# Mutating a nanobody against a bacterial CopC domain

A lone tryptophan marks this site on a bacterial CopC domain-containing protein. It shares the surface with other nonpolar side chains, two arginines and several acidic residues.

Target sequence: MTPLKLKRLILFGAVIFMISPSPARGHAFPMRSEPRVGRTIVTSPQKVTIWFDGELEAAFSTIAVYNSSKQRIDKGNGRVNPSDATVLEVEIPPLPAGTYRVHWSVVAKDTHRTEGDFPFTVEGKFP

Starting nanobody: DVQLQASGGGSVQAGGSLRLSCVASQNISDFSSMGWYRQVPGSQRERVALIFGDNPYYAGSVEGRFTISRDNAKNSIYLQMNNLKPEDSAVYYCRAAGDNGYWGQGTQVTVSS

The predicted pose of the binder on its target:
Amino acid sequence: MTPLKLKRLILFGAVIFMISPSPARGHAFPMRSEPRVGRTIVTSPQKVTIWFDGELEAAFSTIAVYNSSKQRIDKGNGRVNPSDATVLEVEIPPLPAGTYRVHWSVVAKDTHRTEGDFPFTVEGKFP
Amino acid sequence: DVQLQASGGGSVQAGGSLRLSCVASQNISDFSSMGWYRQVPGSQRERVALIFGDNPYYAGSVEGRFTISRDNAKNSIYLQMNNLKPEDSAVYYCRAAGDNGYWGQGTQVTVSS
Repeated sequence: MTPLKLKRLILFGAVIFMISPSPARGHAFPMRSEPRVGRTIVTSPQKVTIWFDGELEAAFSTIAVYNSSKQRIDKGNGRVNPSDATVLEVEIPPLPAGTYRVHWSVVAKDTHRTEGDFPFTVEGKFP
Repeated sequence: DVQLQASGGGSVQAGGSLRLSCVASQNISDFSSMGWYRQVPGSQRERVALIFGDNPYYAGSVEGRFTISRDNAKNSIYLQMNNLKPEDSAVYYCRAAGDNGYWGQGTQVTVSS
């Protein structure tokens, strides 16, 4: 039954939407984040979120946010989202203008650790 | 709309090397991730390599043999494939992801034994 009833998908060669059974397999790679990598934002975000393409082991997955002086400034509640095991998140307080760096380290179902970091920038609200 | 143009595929004997290129129509720093996937007929598309921010990530089957890199000035990412094996034969696709995912057209890699 290759002619799936969902054949109205418009594809530019994108096949990812055809993968129905998508449990985590192997490493979990980061796919996107909010704030976006390297973005300058004008509204201080309430949290940092990273979406992975595989499920994470909550007990061994961490996320922290640092200011430009390398001081940790998140609320200390980093977690794998209890409703979506592919999502890693941490809450942050209102941030002054400046550059911040997110550090994350996750363990996927295949027990492999993946880690990385990325920056974002908060602009001041003063015109 | 974002367009990705992949190139550099071809035929090579086992043990050989190829370099794939993917040129984006906009600044690649606008994407949270860019990477390479591959697909063999009859199989699901699999992840090969990904850059998220400044960090590369590799599938276990290619680690140590393939290198992904980024050149922001040329709006391009590359996949250097060394010590190629017949099981690396596939159509290779580049992908860019931000709020939305975008795919390039595939480029065929054929590795003969």

Every structure and effect described here is computed by a predictive model, not measured. Residues are numbered sequentially along each chain, without an antibody numbering scheme.

Initially, the nanobody's CDR2 loop covers the nonpolar patch around target Trp104, while CDR1 and CDR3 meet target Arg36. Each round mutates the baseline, meaning the best nanobody so far.

## Round 1

What does Ser32Asp + Tyr57Phe do?

The pair brings a predicted gain and becomes the baseline. In CDR1, Ser32 simply rests against target Arg32. Asp32 adds a salt bridge to target Arg36 and hydrogen bonds to the backbone of target Ser33 and Val37. In CDR2, Phe57 keeps tyrosine's ring contacts but loses its hydrogen bond to the target's Glu115 backbone. The charge pairing plausibly helps, though the two effects are not separated.

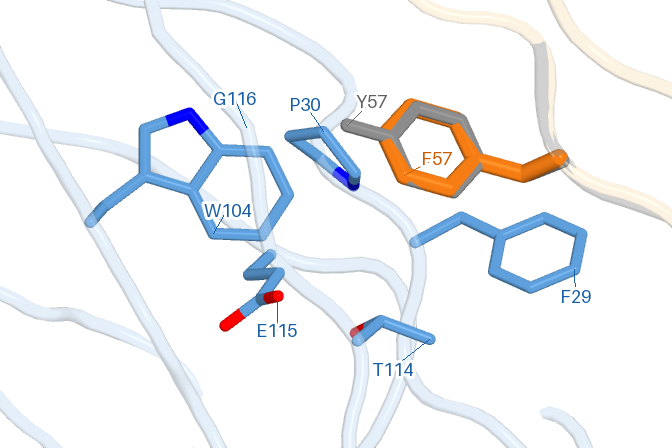
Tyr57Phe, old side chain gray and new orange, with target Phe29, Pro30, Trp104 and Thr114 in blue. The close-ups each come from a single predicted structure, whose polar contacts are dashed; the discussion ignores those that don't recur across predictions.

## Round 2

What happens when Phe57Gly removes the ring?

Predicted affinity hardly changes, and the baseline stays. Phe57 lies against target Phe29, Pro30, Trp104 and Thr114, whereas glycine only grazes Phe29. The nanobody shifts, however, and its Phe52 picks up target Phe29 and Ser33, which may compensate.

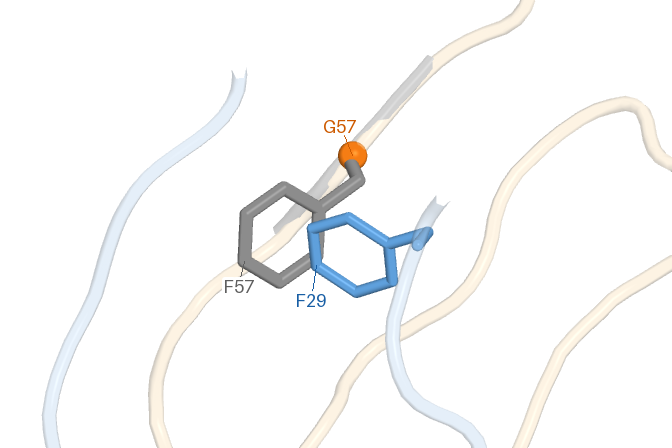
Phe57Gly beside target Phe29, with the old binder laid onto the new pose.

## Round 3

How does Asp30Asn + Phe52Gln fare?

A large loss is predicted. In CDR1, Asn30 preserves the backbone hydrogen bond to target Arg36. In CDR2, Phe52 spans target Pro30, Met31, Arg32, Val37 and Phe118, but glutamine retains only Pro30 and Val37. A polar amide on this largely nonpolar patch is the likelier cause, although neither mutation is tested alone.

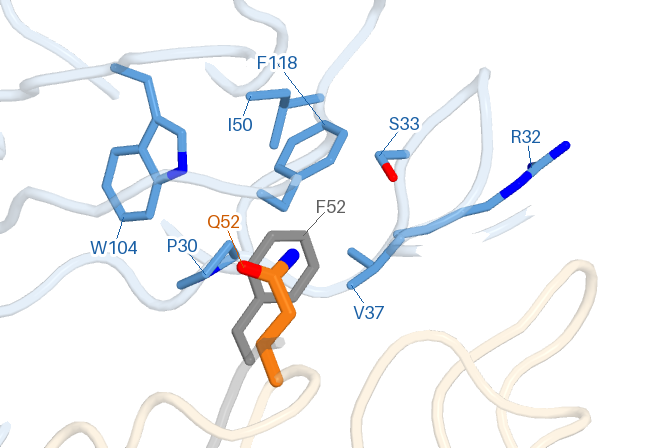
Phe52Gln with target Pro30, Val37 and Phe118.

## Round 4

What about Phe52Pro?

It is expected to hurt badly. The model finds no reliable placement for this variant, so its contacts cannot be read. Proline may both give up the ring's packing and distort the CDR2 backbone.

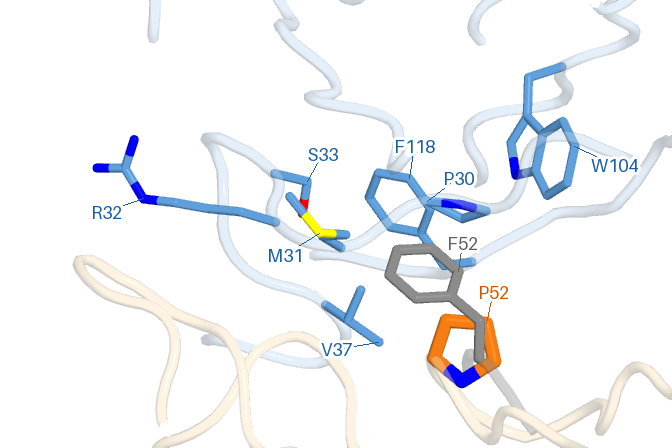
Phe52Pro with target Pro30, Met31, Val37 and Phe118.

## Round 5

What follows from Phe57Thr + Asp99Glu?

Together they are predicted to destabilize the complex greatly. Of the ring's target partners, Thr57 keeps only Phe29. In CDR3, Glu99 retains aspartate's charge but loses its salt bridge to target Arg36. Since glycine is tolerated at 57, the lost bridge is a reasonable suspect, though unproven.

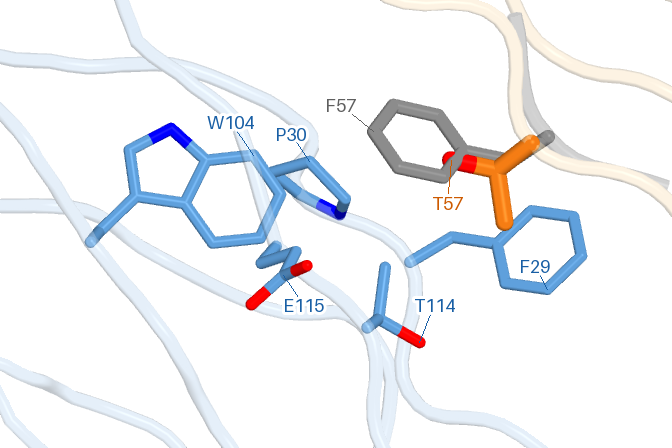
Phe57Thr with target Phe29, Pro30, Trp104 and Thr114.

## Round 6

How does Phe57Tyr + Gly98Asp compare with the baseline?

It is expected to reduce affinity. Tyr57 recovers its hydrogen bond to the target's Glu115 backbone. In CDR3, Asp98 presses against target Arg36, which glycine only brushes, and binder Asp99 loses its bridge to that arginine. The neighboring acids may compete, but tyrosine could share the blame.

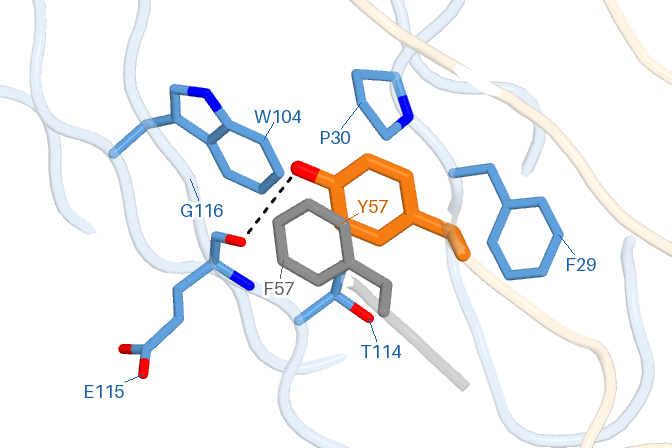
Phe57Tyr with target Phe29, Trp104 and Glu115.

## Round 7

What is the effect of Phe52Glu + Phe57Leu?

The result is a large predicted loss. Both CDR2 rings on the nonpolar patch are replaced, and no dependable arrangement of the complex emerges. The cost of burying glutamate's charge is one possible reason.

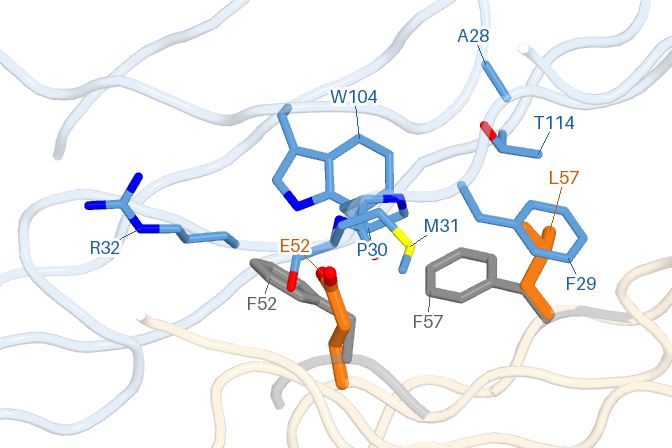
Phe52Glu + Phe57Leu laid onto the earlier pose, with target Phe29, Pro30, Met31 and Trp104.

## Round 8

Where does Phe52Val lead?

It is predicted to be about neutral, so Phe52 stays. Valine keeps only target Pro30, but the nanobody repositions, bringing binder Asp32 against target Ser33 and binder Ala97 against target Met31. A smaller nonpolar residue seems acceptable when other contacts adjust.

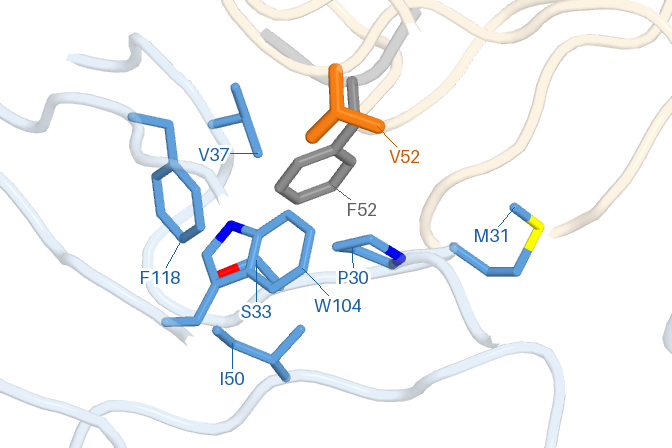
Phe52Val with target Pro30, Met31, Val37 and Phe118.

## Round 9

What does Ala97Val change?

This CDR3 mutation is predicted to stabilize the complex and joins the baseline. Alanine scarcely reaches target Met31, while valine sits against it. The extra methyl groups probably fill a small gap beside the nonpolar methionine.

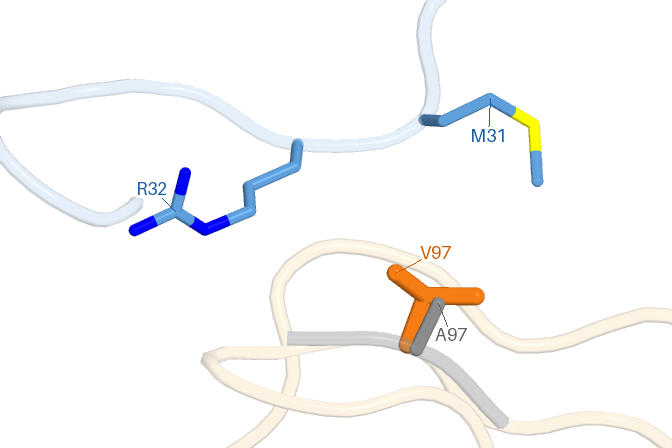
Ala97Val with target Met31 and Arg32.

## Round 10

How does Phe52Glu behave alone?

It is expected to reduce affinity sharply. The model cannot settle on a pose, so there are no new contacts to inspect. Glutamate is enough for a loss without Phe57Leu, plausibly because its charge suits target Pro30, Val37 and Phe118 poorly.

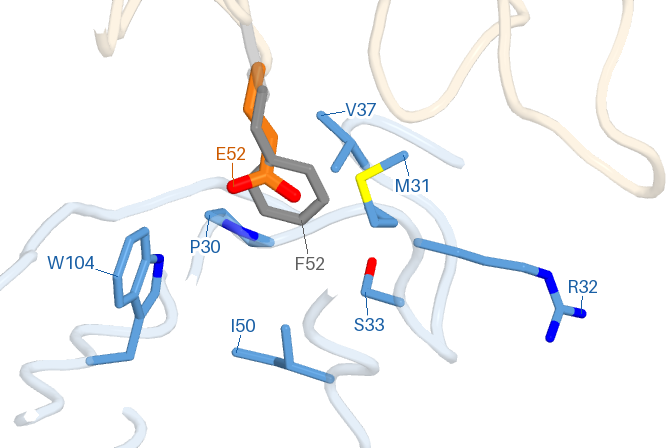
Phe52Glu laid onto the earlier pose, with target Pro30, Met31 and Val37.

## Round 11

What comes of Phe57Leu + Gly98Asn?

The combination is expected to hurt. Leu57 keeps most of the ring's partners but loses target Thr114. Gly98 now makes a backbone hydrogen bond to target Arg32, which asparagine gives up. Either loss could outweigh the packing gained elsewhere.

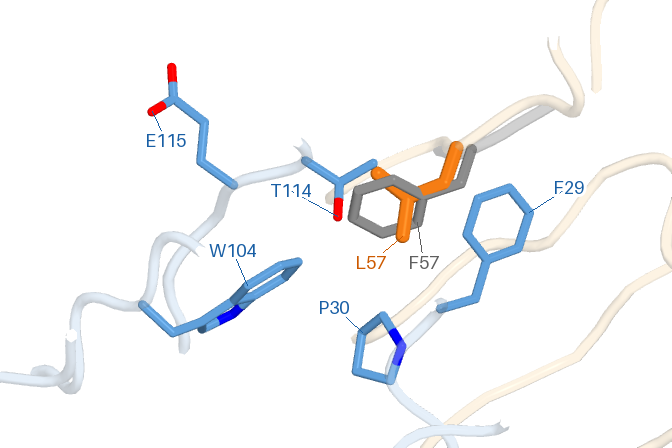
Phe57Leu with target Phe29, Pro30, Trp104 and Thr114.

## Round 12

How does the complex respond to Phe31Ile + Arg95His?

A loss is predicted. Before and after, CDR1 position 31 only skims target Arg36, and CDR3 position 95 only skims target Met31. The contacts do not explain this result.

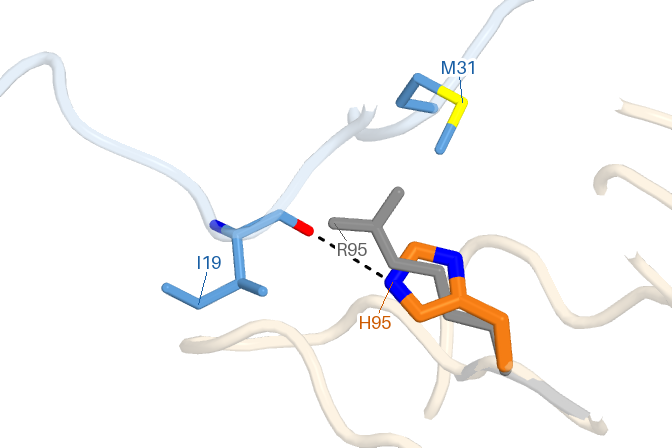
Arg95His with target Ile19 and Met31, the old binder laid onto the new pose.

## Round 13

What happens with Asp32Asn?

It is predicted to destabilize the complex severely. Asparagine still hydrogen bonds to target Ser33, but loses the salt bridge to target Arg36 and the contacts with target Val37. Because the two side chains are similar in size, the carboxylate's charge and hydrogen bonding appear to be what matter.

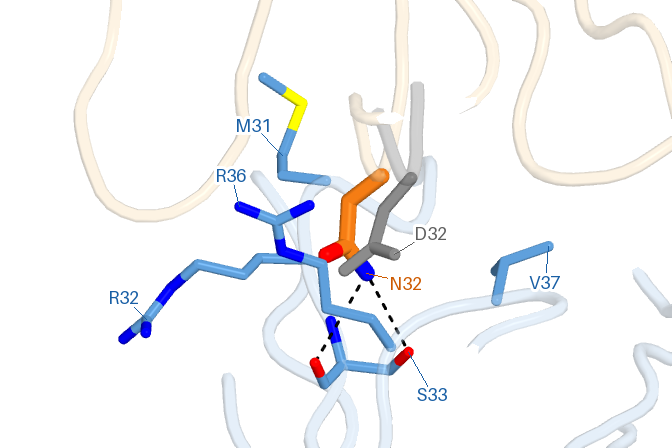
Asp32Asn with target Arg32, Ser33, Arg36 and Val37.

## Round 14

What does Ser33Thr + Leu50Tyr bring?

It brings a large predicted loss. In CDR1, Thr33 keeps serine's hold on target Met31 and adds a hydrogen bond to the target's Pro30 backbone. In CDR2, Leu50 touches only target Phe29, while tyrosine also reaches Pro30 and Met31 and bonds to the target backbone. These richer contacts leave the loss unexplained, though crowding is possible.

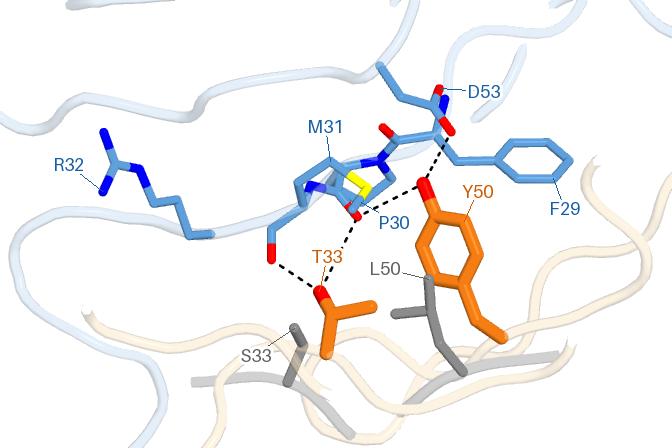
Ser33Thr + Leu50Tyr with target Phe29, Pro30 and Met31.

## Round 15

How does Ser33Tyr + Asn55Tyr turn out?

The pair is expected to hurt greatly. In CDR2, Tyr55 trades asparagine's hydrogen bond to the target's Asp117 backbone for one to its side chain. Binder Tyr33 loses serine's bond to the target's Met31 backbone, and binder Asp30 and Asp32 also lose hydrogen bonds. The bulky ring at 33 may displace CDR1, although its effect is not isolated.

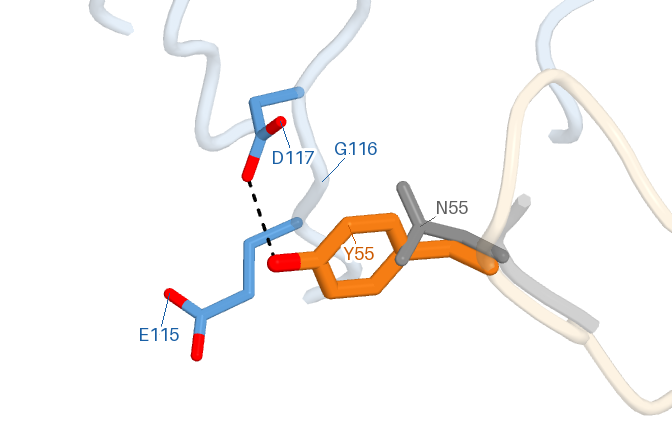
Asn55Tyr with target Glu115, Gly116 and Asp117.

## Round 16

What does the larger side chain of Val97Trp do?

It is expected to reduce affinity. Like valine, tryptophan lies against target Met31, and the contacts gained elsewhere offer no explanation. With valine outperforming both alanine and tryptophan, an intermediate size seems to fit best.

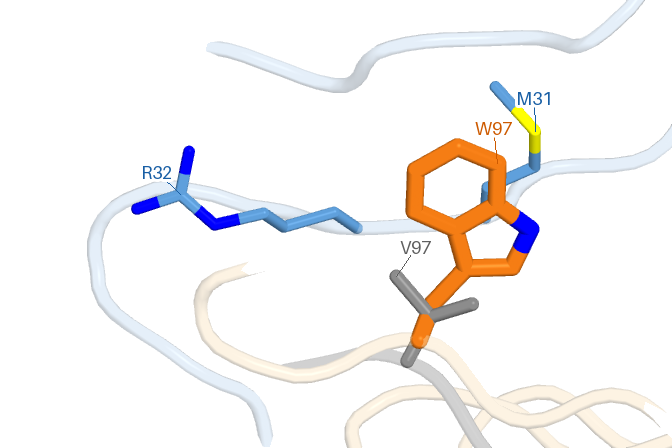
Val97Trp with target Met31 and Arg32.

## What this target wants

The best design carries Ser32Asp + Tyr57Phe + Ala97Val, from rounds 1 and 9. It shows a large predicted gain over the start, and its interface is modelled with confidence.

Final nanobody: DVQLQASGGGSVQAGGSLRLSCVASQNISDFDSMGWYRQVPGSQRERVALIFGDNPFYAGSVEGRFTISRDNAKNSIYLQMNNLKPEDSAVYYCRAVGDNGYWGQGTQVTVSS

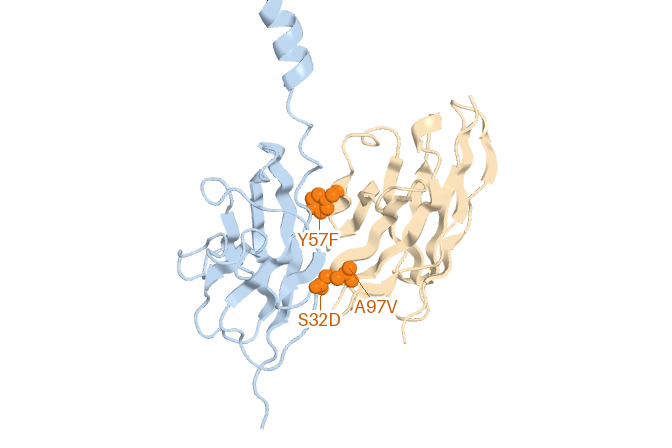
The final complex, target pale blue and binder pale orange, with Ser32Asp + Tyr57Phe + Ala97Val as orange spheres.

The predictions favor aspartate at binder position 32, pairing with target Arg36 and the nearby backbone, and a medium-sized nonpolar residue, valine, at 97 against target Met31. At binder position 52 they favor phenylalanine on the patch around target Pro30, with valine tolerated. Position 57 seems more forgiving, since glycine roughly matches phenylalanine.

With less certainty, because the evidence comes from paired mutations, they favor keeping the binder's small Ser33 and Gly98, nonpolar Leu50, and acidic Asp99, which ends up bridging target Arg32 and Arg36. The salt bridge from framework Arg47 to target Asp53 persists but is never directly tested.

The predictions argue against glutamate or proline at binder position 52, neutralizing Asp32, tryptophan at 97, and perhaps added bulk at 33. Extra contacts alone do not ensure a predicted gain.